The target was a NUDIX hydrolase from Halococcus, and the binder was a 116-residue nanobody.

Target sequence: MADDETPEVAYERRKVVQAGALVRYKFIYPASAERYPPGACYALHYGVTNPANPSVDVEWPVGPEQGTMLRYDNDHGDGTHHRHVDGDLDSDYEFPGSVAAIYERFFEETGIEPFGPRPEEYEI

Starting nanobody: QLQLVESGGGLVQAGGSMRLSCAASGTLSIFGMGWHRQAPGKQRELVAKITGSITSYDDSVKGRFTISRDNTKNTVYLQMNSLKVEDTAVYYCAALVLSDSITLYWGQGTQVTVSS

The site combined a hydrophobic surface, formed by target Tyr46, Trp60, Met69 and Leu70, with the acidic residues Glu59, Asp86 and Glu109. All three CDRs of the starting nanobody reached it, as did part of the framework. Numbering runs sequentially along each chain, without an antibody scheme. All structures and binding effects described here were computed, not measured. Each trial mutated the best design so far, called the parent.

## Trial 1: L28V and G32A

The binder was changed by L28V and G32A in CDR1, and predicted binding was impaired. Position 28 had no lasting contact either way. Ala32 packed against target Trp60, which glycine had only grazed, but binder Lys49 lost its packing on target Pro61. Added contact in one place may have cost fit in another, and the parent was kept.

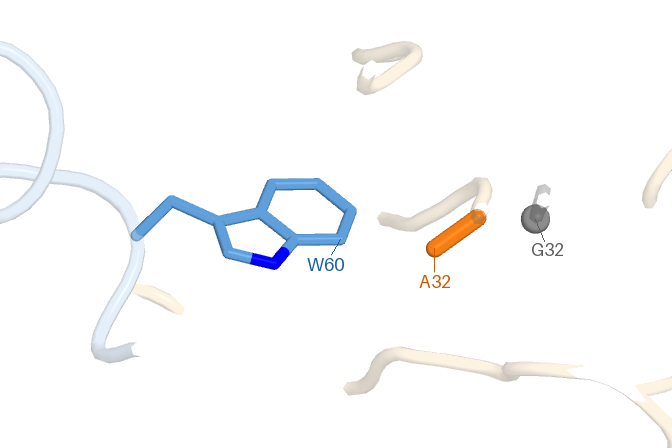
G32A beside target Trp60, with the old side chain in gray, the new one in orange and target residues in blue. Dashes in these pictures mark polar contacts in a single prediction; a bond that most other predictions lack is treated as absent in the text.

## Trial 2: K49A and L96F

Following K49A in CDR2 and L96F in CDR3, the binder was predicted to bind far less tightly, and both were discarded. Lys49 had formed a salt bridge with target Asp86 and a hydrogen bond to the Pro61 backbone, while Leu96 had rested on target Trp60. No reliable pose emerged. Alanine cannot make lysine's bonds, though the bulkier phenylalanine may also have interfered.

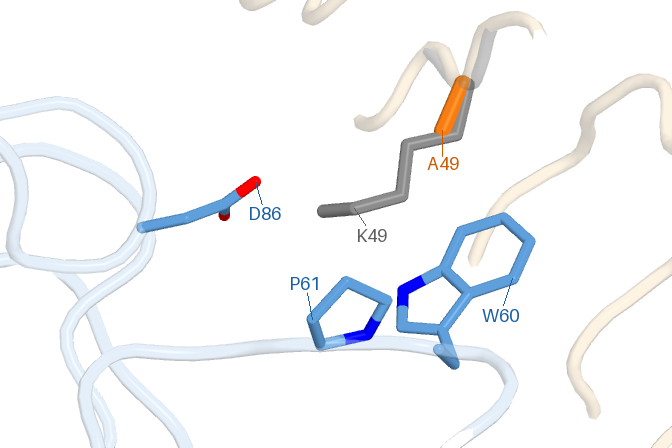
K49A laid onto the parent's pose, with target Trp60, Pro61 and Asp86.

## Trial 3: G52R, S53K and I54Y

The G52R, S53K and I54Y variant engaged the target far less strongly than the parent in the model, and was dropped. Ile54 had nestled among target Tyr46, Leu70, Glu109 and Thr110. The variant could not be placed with confidence, perhaps because enlarging three consecutive residues strained CDR2 in this background.

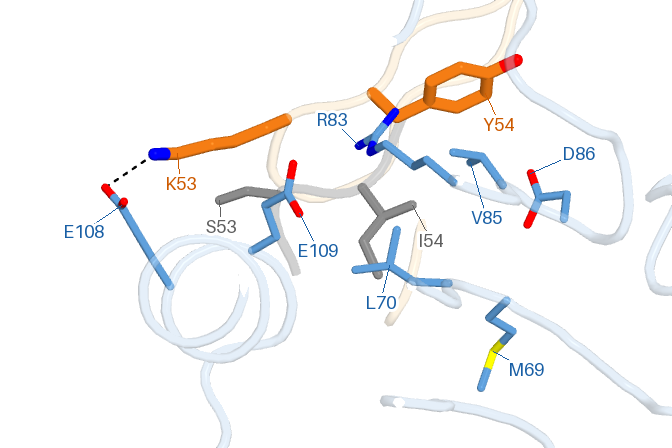
I54Y and S53K with target Met69, Leu70, Asp86, Glu108 and Glu109.

## Trial 4: G52R and S53K

Changing the binder by just G52R and S53K enhanced predicted binding, giving a new parent. Arg52 packed against target Thr110, which glycine had scarcely reached. Lys53 kept serine's backbone hydrogen bond with target Glu109 and added a salt bridge to Glu108. Positive charge plausibly suited this acidic stretch, and the comparison singled out I54Y as the liability in trial 3.

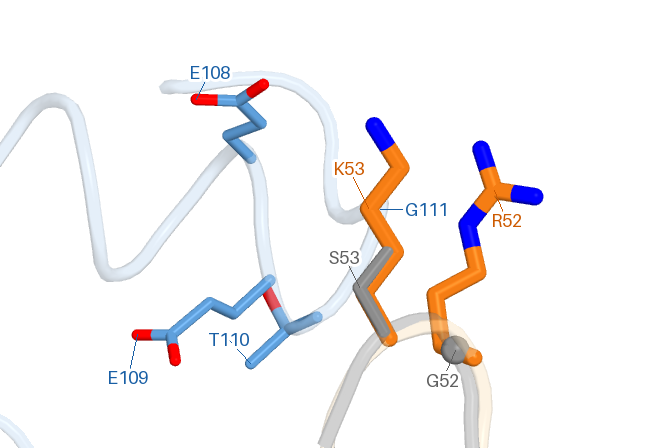
S53K and G52R beside target Glu108, Glu109, Thr110 and Gly111.

## Trial 5: G32Q and S99E

After G32Q in CDR1 and S99E in CDR3, the binder was expected to bind less tightly, so the parent stayed. Gln32 only brushed target Trp60 and Met69, and Glu99 lost serine's faint contact with target Gly20. Binder His36 also lost its hydrogen bond to the target Glu59 backbone, and binder Leu46 its packing on Pro61. New CDR2 contacts apparently did not compensate.

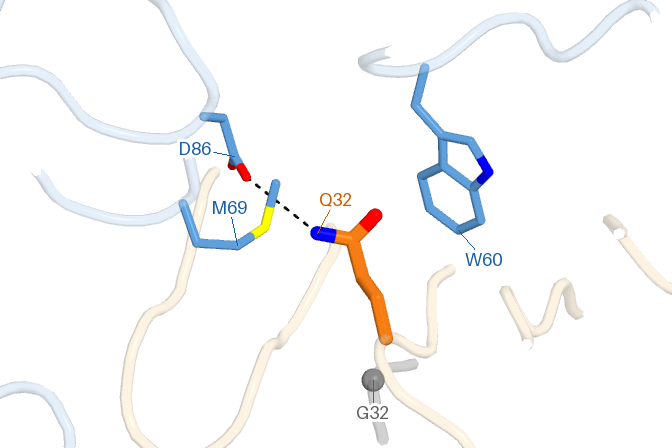
G32Q with target Trp60, Met69 and Asp86.

## Trial 6: T51V, I54Y and L98I

The T51V, I54Y and L98I variant was predicted to engage the target more strongly than the parent, and replaced it. Val51 packed against target Met69, which threonine had only skimmed. Tyr54 lay against target Tyr46, Met69 and Leu70 and added hydrogen bonds to Asp86 and the backbones of Met69, Asp86 and Glu109. In CDR3, Ile98 retained contact with target Gly20 but not Val48.

Tyrosine offers a ring for packing and a hydroxyl for polar partners, yet it had hurt in trial 3. Only T51V and L98I distinguished the two designs, so one or both probably helped it fit.

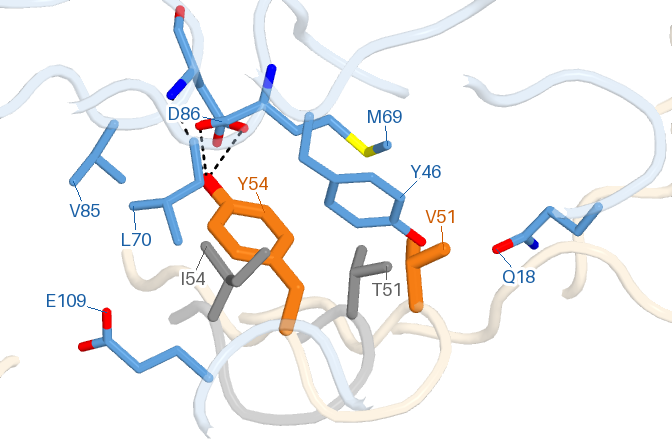
I54Y and T51V with target Tyr46, Met69, Leu70 and Asp86.

## Trial 7: V51Y and L96A

The binder received V51Y and L96A, and a large impairment of predicted binding followed. Val51 had contacted target Met69, and Leu96 had covered target Trp60. Without a dependable pose, crowding by tyrosine and lost packing from alanine were equally plausible. Neither mutation was kept.

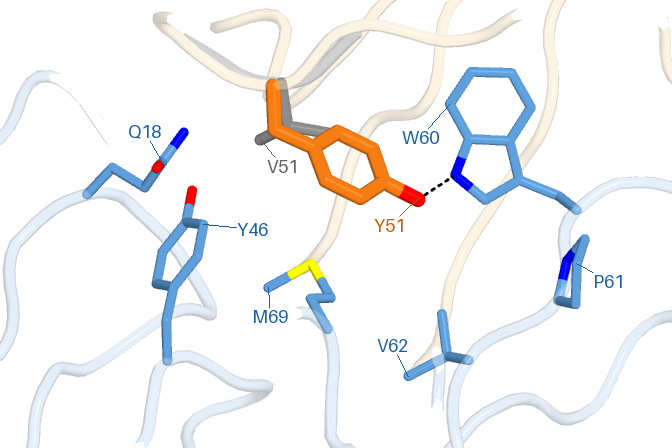
V51Y among target Tyr46, Trp60, Pro61 and Met69.

## Trial 8: G32Q and V51Y

Following G32Q and V51Y, modelled binding was far weaker, and the parent stood. Both put larger side chains where small ones had faced target Trp60 and Met69, and no trustworthy pose resulted. Each had now appeared in two losing variants, suggesting limited room, although neither was tested alone.

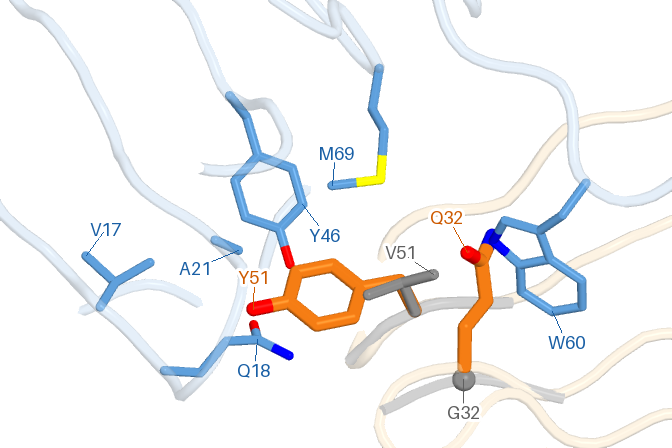
V51Y and G32Q laid onto the parent's pose, with target Gln18, Tyr46, Trp60 and Met69.

## Trial 9: F31Y and Y54T

The F31Y and Y54T variant was computed to engage the target much less strongly than the parent, and was rejected. In CDR1, Phe31 had sat against target Gln18, Gly20, Ala21 and Met69, where an added hydroxyl might be hard to accommodate. Threonine at 54 lacked tyrosine's ring and reach. The variant's placement was uncertain, and either change could have been responsible.

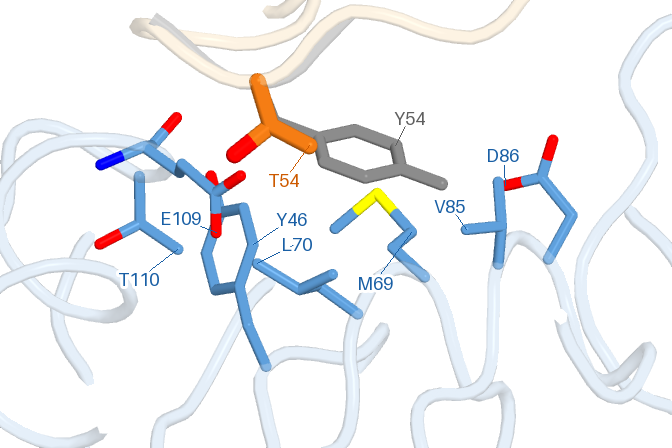
Y54T laid onto the parent's pose, with target Tyr46, Met69, Leu70 and Asp86.

## Trial 10: V51H and R52H

Introducing V51H and R52H greatly impaired predicted binding, leaving the parent in place. Arg52 had stretched along target Gln18 and Ile112 and hydrogen-bonded to the Gly111 backbone. No firm pose was found, but histidine may have been too short at 52, or too bulky and polar at 51 beside target Met69.

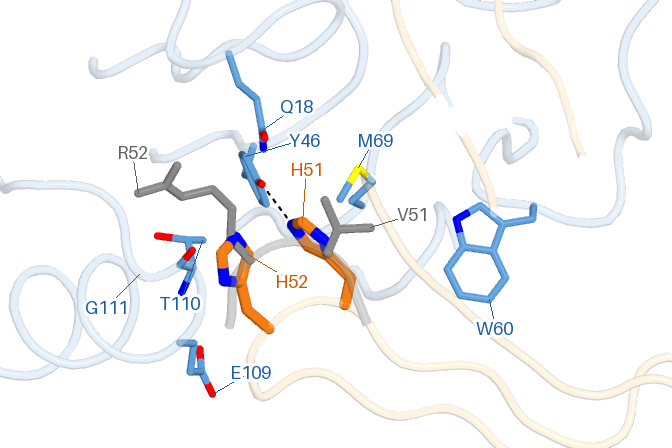
R52H and V51H with target Gln18, Met69, Thr110 and Gly111.

## Trial 11: G34S and I102V

With G34S in CDR1 and I102V in CDR3, the binder was predicted to bind more tightly and became the parent. Gly34 had hardly met target Trp60, whereas Ser34 both packed against it and hydrogen-bonded to it. Binder Phe31 gained contact with the same tryptophan. Val102 kept isoleucine's packing on target Val56 and also reached target Asn53. These modest size changes seemingly refined the fit, though their contributions could not be separated.

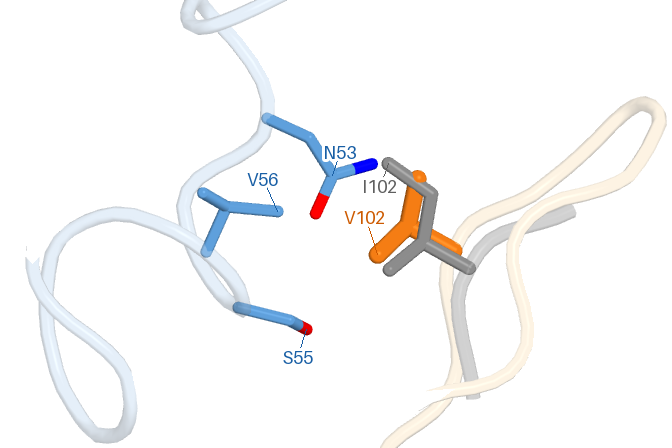
I102V with target Asn53, Ser55 and Val56.

## Trial 12: F31W, K49L and S56R

The F31W, K49L and S56R variant engaged the target far more weakly than the parent in the prediction, and was set aside. Binder Lys49 and Ser56, both in CDR2, had bonded to target Asp86, and Phe31 was by now also flanked by target Val48 and Trp60. The pose was unresolved, but disrupted polar bonds or an oversized ring at 31 could explain the loss.

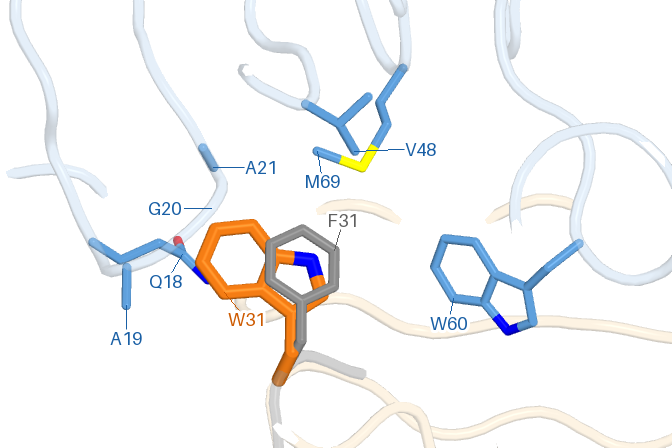
F31W laid onto the parent's pose, with target Gln18, Ala21, Val48, Trp60 and Met69.

## Trial 13: R52Y, Y54N and L96P

The binder was altered by R52Y, Y54N and L96P, and computed binding fell sharply. None was retained. The mutations replaced the arginine bonded to target Gly111, the ring lying on target Tyr46 and Leu70, and the leucine against target Val56 and Trp60. Proline might also have distorted CDR3, but there was no reliable pose to show it.

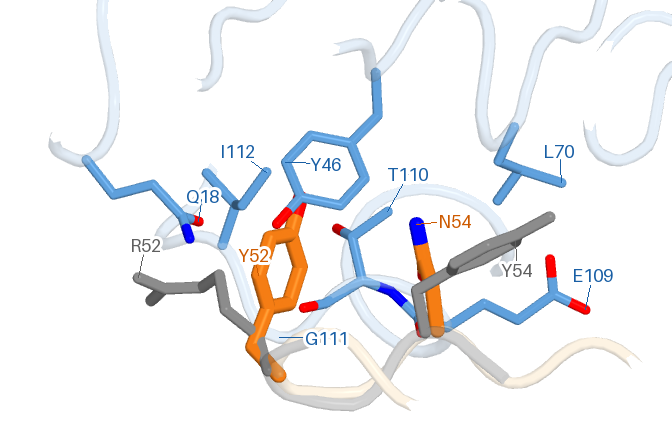
R52Y and Y54N laid onto the parent's pose, with target Tyr46, Leu70, Gly111 and Ile112.

## Trial 14: V51L and V102Q

Following V51L and V102Q, the binder was expected to bind far less tightly, and the parent remained. Val51 had fitted among target Tyr46, Trp60 and Met69, where even one extra carbon may have been too much. Alternatively, polar Gln102 may have been a poor partner for target Val56. The model gave no clear placement to distinguish these explanations.

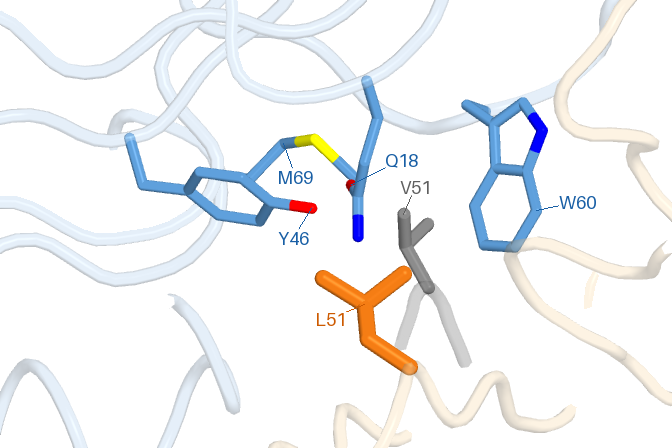
V51L among target Gln18, Tyr46, Trp60 and Met69.

## Trial 15: K49N and R52Y

The K49N and R52Y variant was modelled as engaging the target far less strongly than the parent, and went no further. Its pose was uncertain. Short, neutral asparagine could not reproduce the salt bridge to target Asp86, and tyrosine may have disturbed arginine's contacts at target Gly111 and Ile112. Both also removed positive charge near an acidic surface.

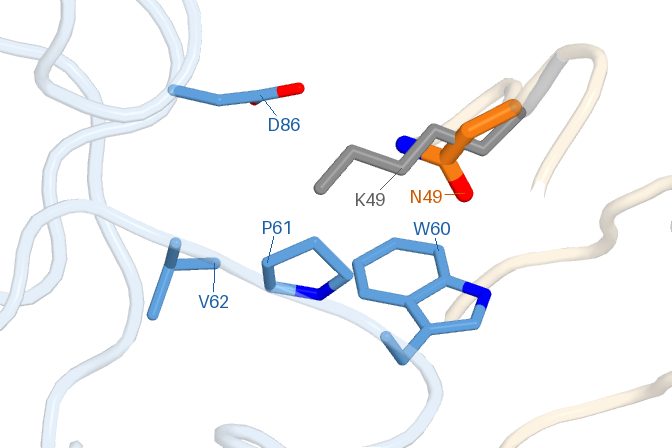
K49N laid onto the parent's pose, with target Trp60, Pro61 and Asp86.

## Trial 16: S34G, Y54T and V102I

Mutating the binder with S34G, Y54T and V102I severely impaired predicted binding, and the parent was retained. Two mutations simply undid trial 11, making this the trial 6 design with Y54T alone. That design had a well-defined pose and this one did not, which pointed to the importance of Tyr54's packing and its hydrogen bonds to target Met69 and Asp86.

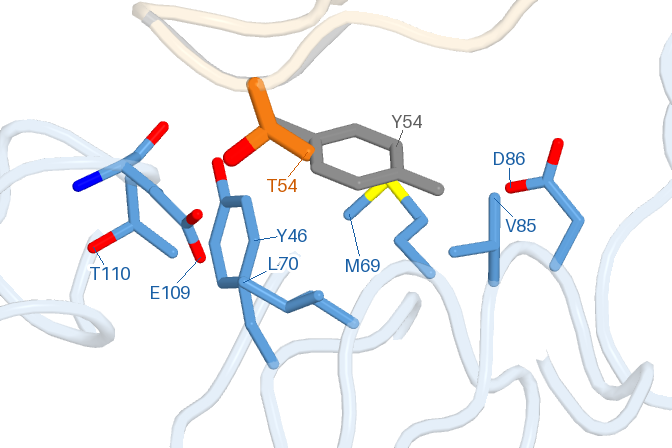
Y54T laid onto the parent's pose, with target Tyr46, Met69, Asp86 and Glu109.

## Trial 17: Y54S and S56N

After Y54S and S56N, predicted binding was much weaker, and both were discarded. Binder Tyr54 and Ser56 had shared target Asp86 as a hydrogen-bond partner. Although the variant could not be placed reliably, serine at 54 was probably too short to deliver its hydroxyl there, and asparagine at 56 may have changed the bonding geometry.

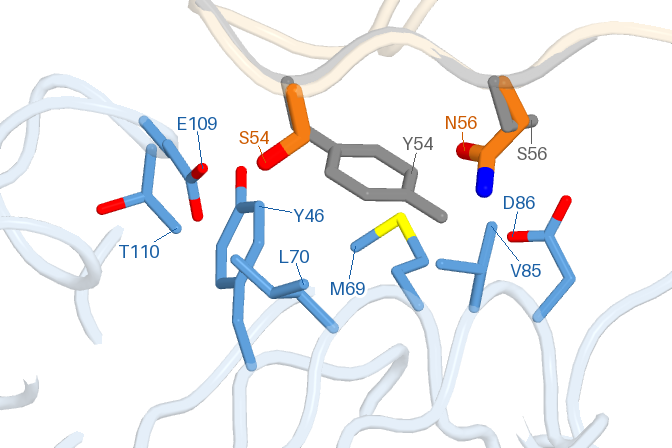
Y54S and S56N laid onto the parent's pose, with target Tyr46, Leu70 and Asp86.

## Trial 18: K49L, K53Q and L104T

The K49L, K53Q and L104T variant was predicted to engage the target far less strongly than the parent, and was not kept. Lys53 had by now settled against target Thr110 and Gly111, and Leu104 in CDR3 against target Glu59. No convincing pose emerged. Losing the salt bridge from Lys49 to target Asp86 was a likely contributor, since every variant lacking that lysine fared badly, though always alongside other mutations.

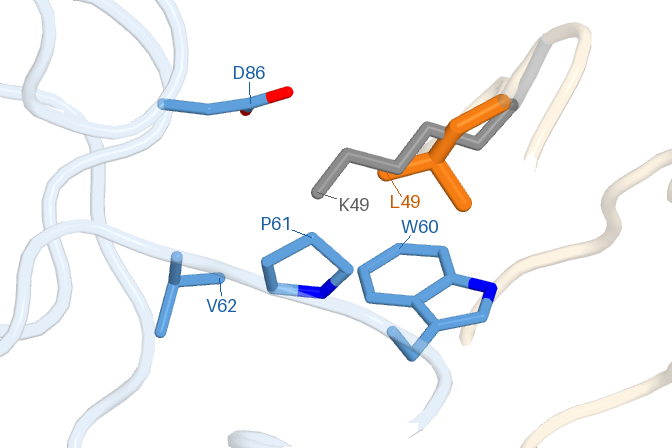
K49L laid onto the parent's pose, with target Trp60, Pro61, Val62 and Asp86.

## The resulting design

The best design came from trial 11. It carried G34S, T51V, G52R, S53K, I54Y, L98I and I102V, and was predicted to bind far better than the starting nanobody.

Final sequence: QLQLVESGGGLVQAGGSMRLSCAASGTLSIFGMSWHRQAPGKQRELVAKIVRKYTSYDDSVKGRFTISRDNTKNTVYLQMNSLKVEDTAVYYCAALVISDSVTLYWGQGTQVTVSS

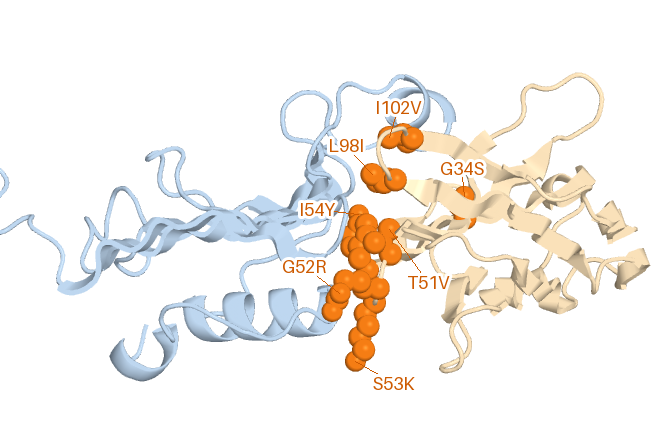
The whole final complex, with the target in pale blue, the binder in pale orange and side chains that differ from the start as orange spheres.

The predictions favored a binder that covered the target's hydrophobic surface while bonding to Asp86. CDR2 carried much of this interface: a long, positive Lys49 and a small, polar Ser56 met the aspartate, while Tyr54 combined aromatic packing with hydrogen bonds, in a background containing Val51 and Ile98. Long, basic side chains at binder positions 52 and 53 suited the target stretch from Glu108 to Ile112.

Around target Trp60 and Met69, the favored binder residues were an aromatic Phe31, a small hydrogen-bonding Ser34, a compact Val51 and an aliphatic Leu96. Binder Val102 covered target Val56, while Leu104 and the framework residues Arg44 and Trp106 met target Glu59.

The predictions argued against enlarging binder positions 31, 32 or 51, shrinking Tyr54, or replacing Lys49, Arg52 or Leu96. Most of these cautions came from combined mutations, and as I54Y showed, a side chain disfavored in one background could still belong in another.